# An antibody Fv against a rat death effector domain

The starting design is an antibody Fv that sits against a largely helical face of the DED domain of rat death effector domain-containing protein.

Target: SLHRMFDIVGTHLTHRDVRVLSFLFVDVIDDHERGLIRNGRDFLLALERQGRCDESNFRQVLQLLRIITRHDLLPYVTL

Starting design: VH: QVQLVQSGAEVKKPGSSVKVSCKASGYTSSGFAISWVRQAPGQGLEWIGGIDSSNGNTNYNAKFQGRVTITVDKSTTTAYMELSSLRSEDTAVYFCARNVLFTNDHAMDVWGQGTTVTVSS VL: DIQMTQSPSSLSASVGDRVTITCKASQSIDDYLAWYQQKPGKAPKFLIYAADVLNSGVPDRFSGSGSGTDFTLTISSLQPEDFATYFCQQFYSVPATFGQGTKLEIK

All structures and binding effects described here are computed, with nothing measured. Numbering is sequential along each chain; binder residues are labelled VH or VL, and the others belong to the target.

Target F23 is surrounded by VH V100 and by VL F46, Y49, V53 and N55. Nearby, VL D31 forms salt bridges with target R16 and R19, and VL D52 pairs with R16. VH L101 rests against target R19, S22 and R34, VH Y27 lies on target D31, and VH R98 sits near the like charge of R34.

## CDR-H1 and the VL loops

Round 1 changes G to T at VH position 31 and N to Q at VL position 55. Predicted affinity holds about level. The glycine only grazes the target, whereas threonine lies against H32 and hydrogen bonds to its side chain and backbone. The glutamine stays on F23. The added contacts bring no net benefit, and the starting design remains the baseline.

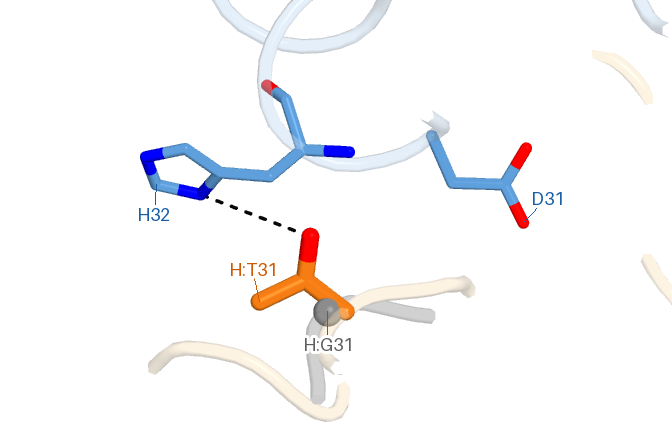
G to T at VH position 31, with the old side chain gray, the new one orange, and target D31 and H32 blue. Dashes in these pictures mark polar contacts in a single prediction; the text follows the consensus of the predictions, so the two can differ.

Round 2 changes D to L at VH position 109 and Y to N at VL position 32, and predicted affinity rises slightly. Leucine packs against V26, which aspartate hardly reaches, and a nonpolar neighbour plausibly suits that valine better. The asparagine keeps the tyrosine's hydrogen bond to R19 but loses its packing. Both changes enter the baseline.

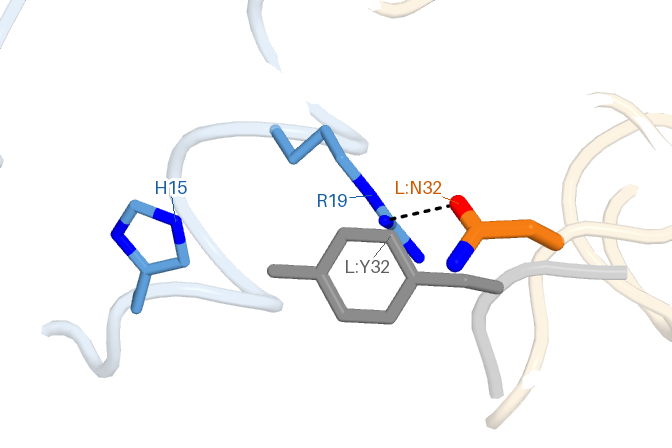
Y to N at VL position 32, beside target H15 and R19.

In round 3, G to K at VH position 31 comes with D to E at VL position 52. Predicted affinity falls. Lysine reaches target D30 and H32, while glutamate preserves the R16 salt bridge and adds packing. These contacts do not explain the loss, and neither change is kept.

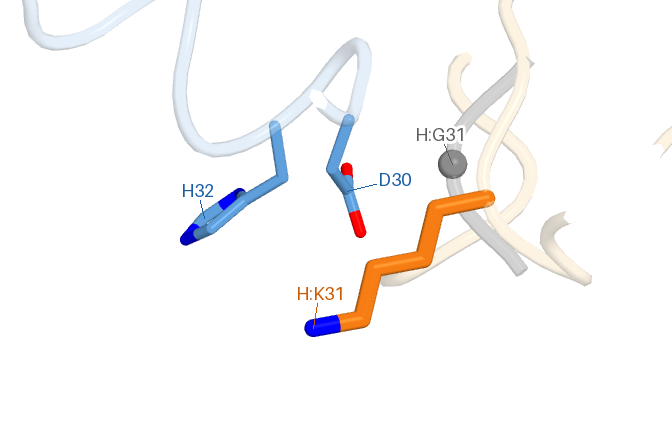
G to K at VH position 31, with target D30 and H32.

Round 4 changes Y to R at VL position 49 and A to D at VL position 50. Predicted affinity falls sharply, so the baseline stands. Beforehand, the tyrosine lies against F23 and the alanine makes a backbone hydrogen bond with R16. The variant cannot be placed reliably, so it is only an inference that the surroundings of F23 tolerate a charge poorly in place of this ring.

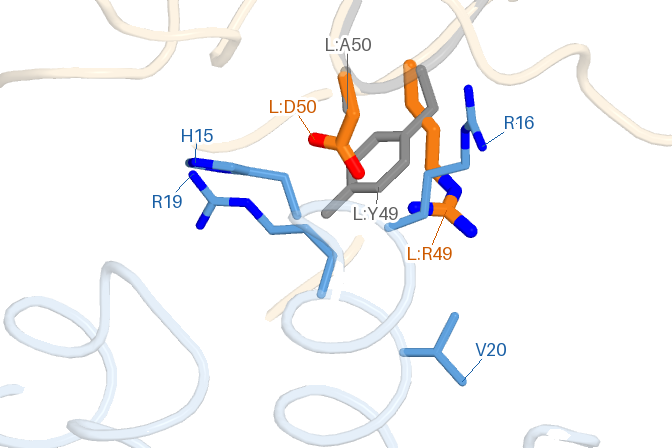
Y to R at VL position 49 and A to D at VL position 50, with the old binder overlaid on the new pose near target H15, R16, R19 and V20.

Round 5 brings D to Y at VL position 31 and A to Y at VL position 50, leaving predicted affinity essentially unchanged. VL Y31 trades the salt bridges to R16 and R19 for packing against R16. VL Y50 keeps the backbone hydrogen bond and lies against both arginines, while VL N32 loses its bond to R19. New packing may roughly offset the lost polar contacts. The baseline stays.

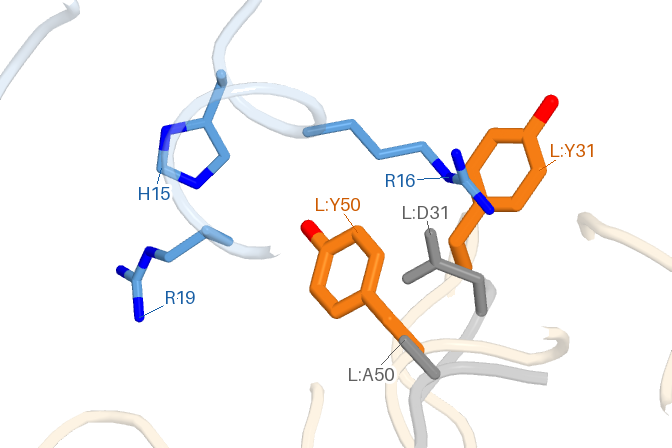
D to Y at VL position 31 and A to Y at VL position 50, with target H15, R16 and R19.

Round 6 pairs G to K at VH position 31 with L to I at VL position 54, and predicted affinity falls. Both positions only skim the target before and after, so the contacts say little. The lysine is shared with round 3, which makes it a suspect, though it is not tested alone. Both changes are dropped.

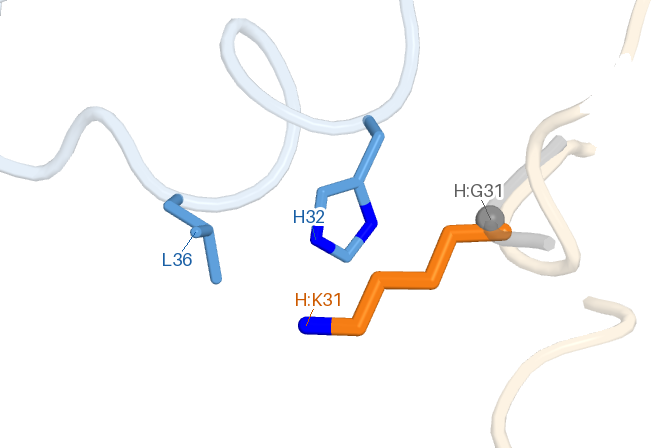
G to K at VH position 31 near target H32 and L36, with the old binder superposed on the new pose.

## The VH loops and the target from S22 to L36

Round 7 changes three VH residues: G to I at position 31, S to Y at position 54 and L to Q at position 101. Predicted affinity rises. Tyrosine reaches H32, where serine has no lasting contact. Isoleucine finds no stable partner, and glutamine only brushes S22, R34 and G35, giving up the baseline leucine's packing against G35. The ring's longer reach is a plausible contributor, but the effects cannot be separated. All three join the baseline.

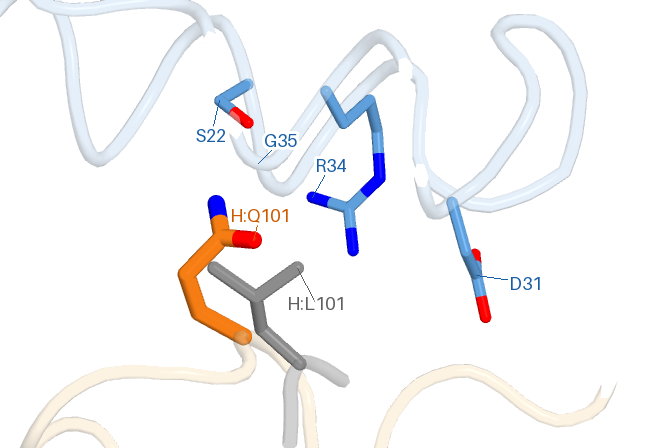
L to Q at VH position 101, with target S22, D31, R34 and G35.

Round 8 combines S to N at VH position 29, R to Y at VH position 98 and N to E at VL position 32. Predicted affinity falls steeply. The hydrogen bond from VH position 29 moves from target D30 to D31, and the glutamate gains a salt bridge to R19. Tyrosine hydrogen bonds to target D31 but forfeits the arginine's salt bridges to target D27 and D31 and its bond to the V26 backbone. Losing that charge pairing may outweigh the gains, and the baseline is retained.

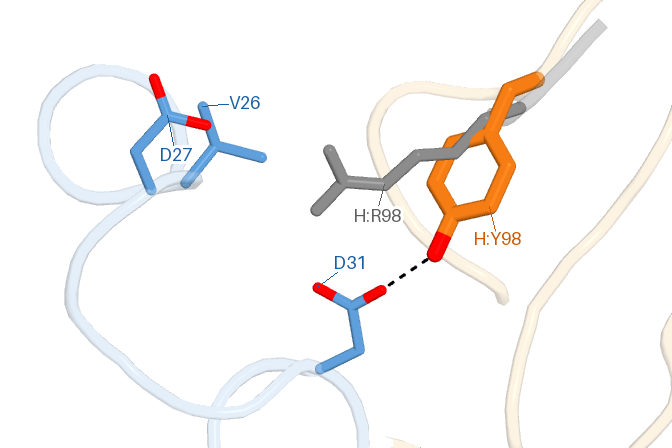
R to Y at VH position 98, with target V26, D27 and D31.

Round 9 changes I to T at position 31, Y to S at position 54 and L to D at position 109, all in VH. There is a large fall in predicted affinity. Threonine adds only glancing contact, serine loses H32, and aspartate scarcely meets V26. The latter two restore starting residues, which suggests that the tyrosine, the leucine or both are useful. Nothing is carried forward.

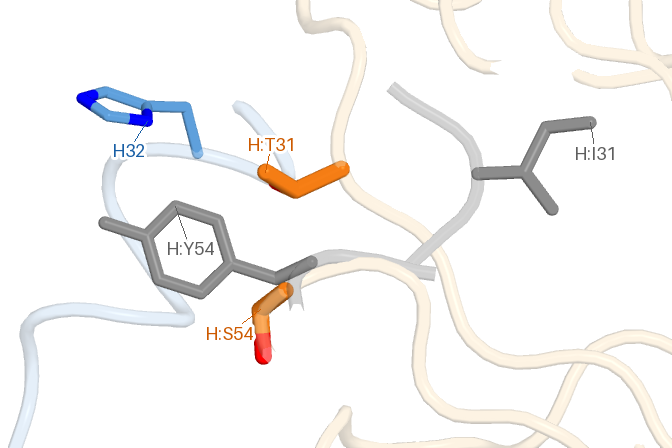
I to T at VH position 31 and Y to S at VH position 54 near target H32, with the old binder laid over the new pose.

## CDR-H3 and CDR-L1 around R16 and R19

With T to D at VH position 103 and D to E at VL position 31, predicted affinity rises in round 10. The new aspartate comes just within reach of R19, where threonine has no regular contact. The glutamate lies along R16 but loses the salt bridges to R16 and R19. Elsewhere, VH Q101 bonds to the R19 backbone, VH Y54 shifts from H32 to L36, and VH R98 loses its bonds to V26 and D27. Extra negative charge near the arginines may help, though the contacts offer no single explanation. This design becomes the baseline.

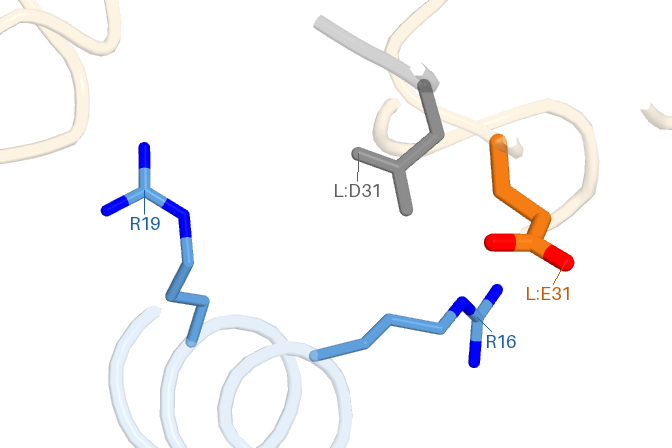
D to E at VL position 31, beside target R16 and R19.

Round 11 changes Q to T at VH position 101 and E to Q at VL position 31. Predicted affinity falls, and both are set aside. Threonine lacks the old hydrogen bonds to S22 and the R19 backbone, presumably because it is too short. VL Q31 stays against R16 and adds a hydrogen bond, but no longer offers an opposite charge. Either loss could matter.

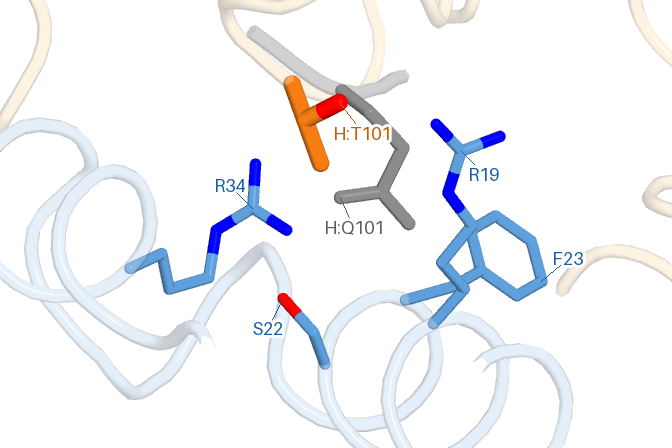
Q to T at VH position 101, with target R19, S22, F23 and R34.

## CDR-H2 and the surroundings of F23

Round 12 takes Y to S at VH position 54 and N to D at VL position 55, and predicted affinity falls. Serine loses the contact with L36. Aspartate still lies against F23, but places a charge beside a nonpolar ring. Both could be costly, and the baseline holds.

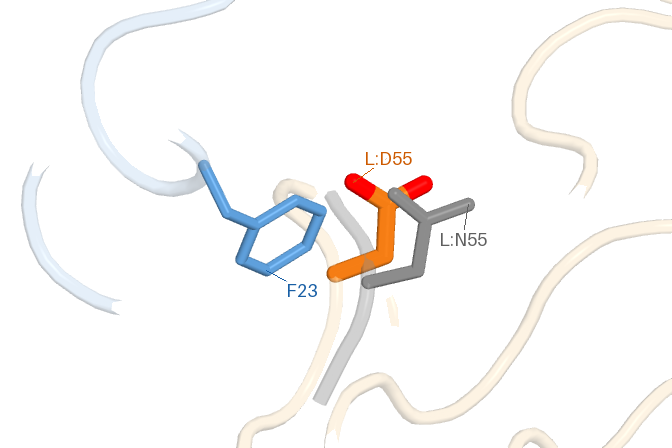
N to D at VL position 55, next to target F23.

Round 13 changes R to G at VH position 98, Y to L at VL position 49 and L to N at VL position 54. Predicted affinity falls a long way. Glycine removes the salt bridge to target D31, leucine meets V20 as well as F23, and asparagine loses a faint contact with F23. The Fv also sits differently, so blame is hard to assign locally. The variant is discarded.

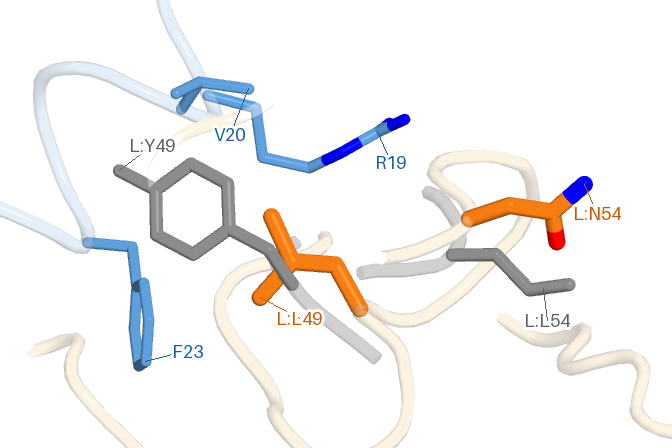
Y to L at VL position 49 and L to N at VL position 54, with the old binder overlaid on the new pose near target R19, V20 and F23.

Round 14 combines Y to V at VH position 54, D to E at VH position 105 and Y to F at VL position 49. Predicted affinity falls, leaving the baseline in place. Valine meets G35 instead of L36, glutamate keeps the R19 salt bridge without the aspartate's packing, and phenylalanine stays on F23. A poorer fit at either VH position is plausible, though the missing VL hydroxyl could also count.

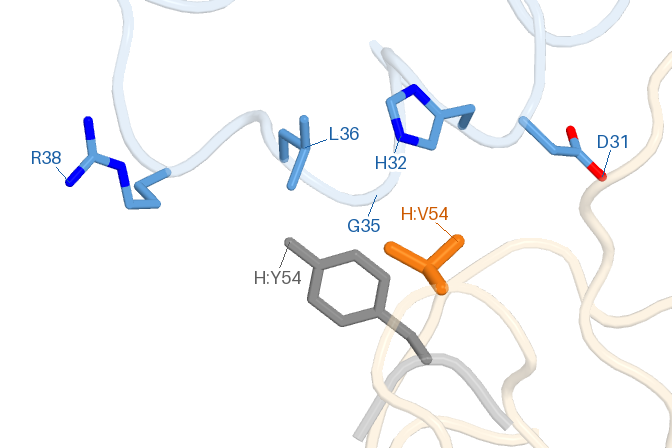
Y to V at VH position 54, with target D31, H32, G35, L36 and R38.

Round 15 changes S to F at position 29, Y to I at position 54 and D to Q at position 105, all in VH. Predicted affinity falls heavily, and none is kept. The changes add bulk where serine skims target D30, D31 and H32, and remove both the ring on L36 and the charge paired with R19. No dependable pose emerges, so the cause remains uncertain.

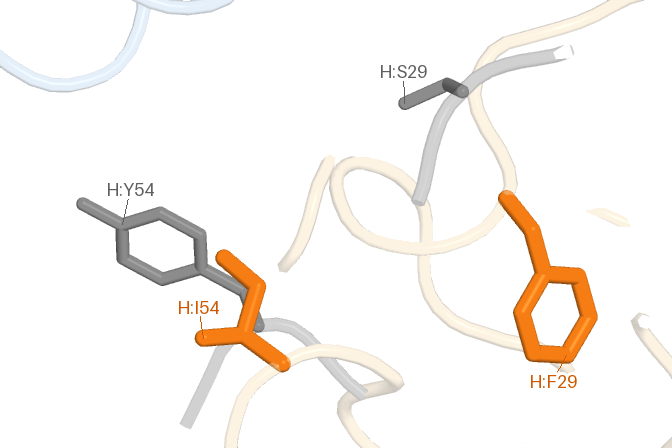
S to F at VH position 29 and Y to I at VH position 54, with the old binder superposed on the new pose and no target residue near enough to draw.

## The whole interface

The best design comes from round 10. Its predicted affinity is far above the start, although the modelled interface is only moderately certain. It carries VH I31, Y54, Q101, D103 and L109, with VL E31 and N32.

Final design: VH: QVQLVQSGAEVKKPGSSVKVSCKASGYTSSIFAISWVRQAPGQGLEWIGGIDSYNGNTNYNAKFQGRVTITVDKSTTTAYMELSSLRSEDTAVYFCARNVQFDNDHAMLVWGQGTTVTVSS VL: DIQMTQSPSSLSASVGDRVTITCKASQSIDENLAWYQQKPGKAPKFLIYAADVLNSGVPDRFSGSGSGTDFTLTISSLQPEDFATYFCQQFYSVPATFGQGTKLEIK

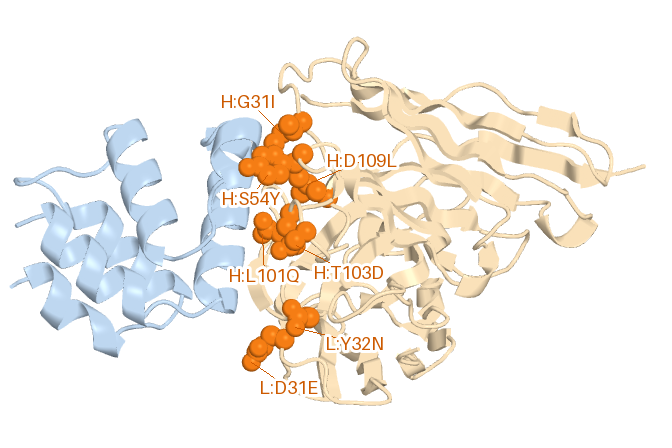
The final complex, with the target pale blue, the binder pale orange and side chains that differ from the start as orange spheres.

Because every round changes several residues, the preferences at single positions are inferred. The predictions favor a largely aromatic and nonpolar surround for target F23, built from VL F46, Y49 and V53 and VH V100, with neutral VL N55 alongside and VH L109 against V26. They favor acids facing the target's arginines: VL E31 and D52 at R16, and VH D105 and perhaps D103 at R19. They also favor a long polar side chain at VH position 101 to reach S22 and the R19 backbone, tyrosine at VH position 54 against L36, and arginine at VH position 98 to pair with target D31, despite nearby R34.

The predictions argue against lysine at VH position 31, new charges beside F23, and replacing VH Y54, VH R98, VH D105 or VL Y49. Added contacts alone are a poor guide, since several variants gain hydrogen bonds or packing with no rise in predicted affinity.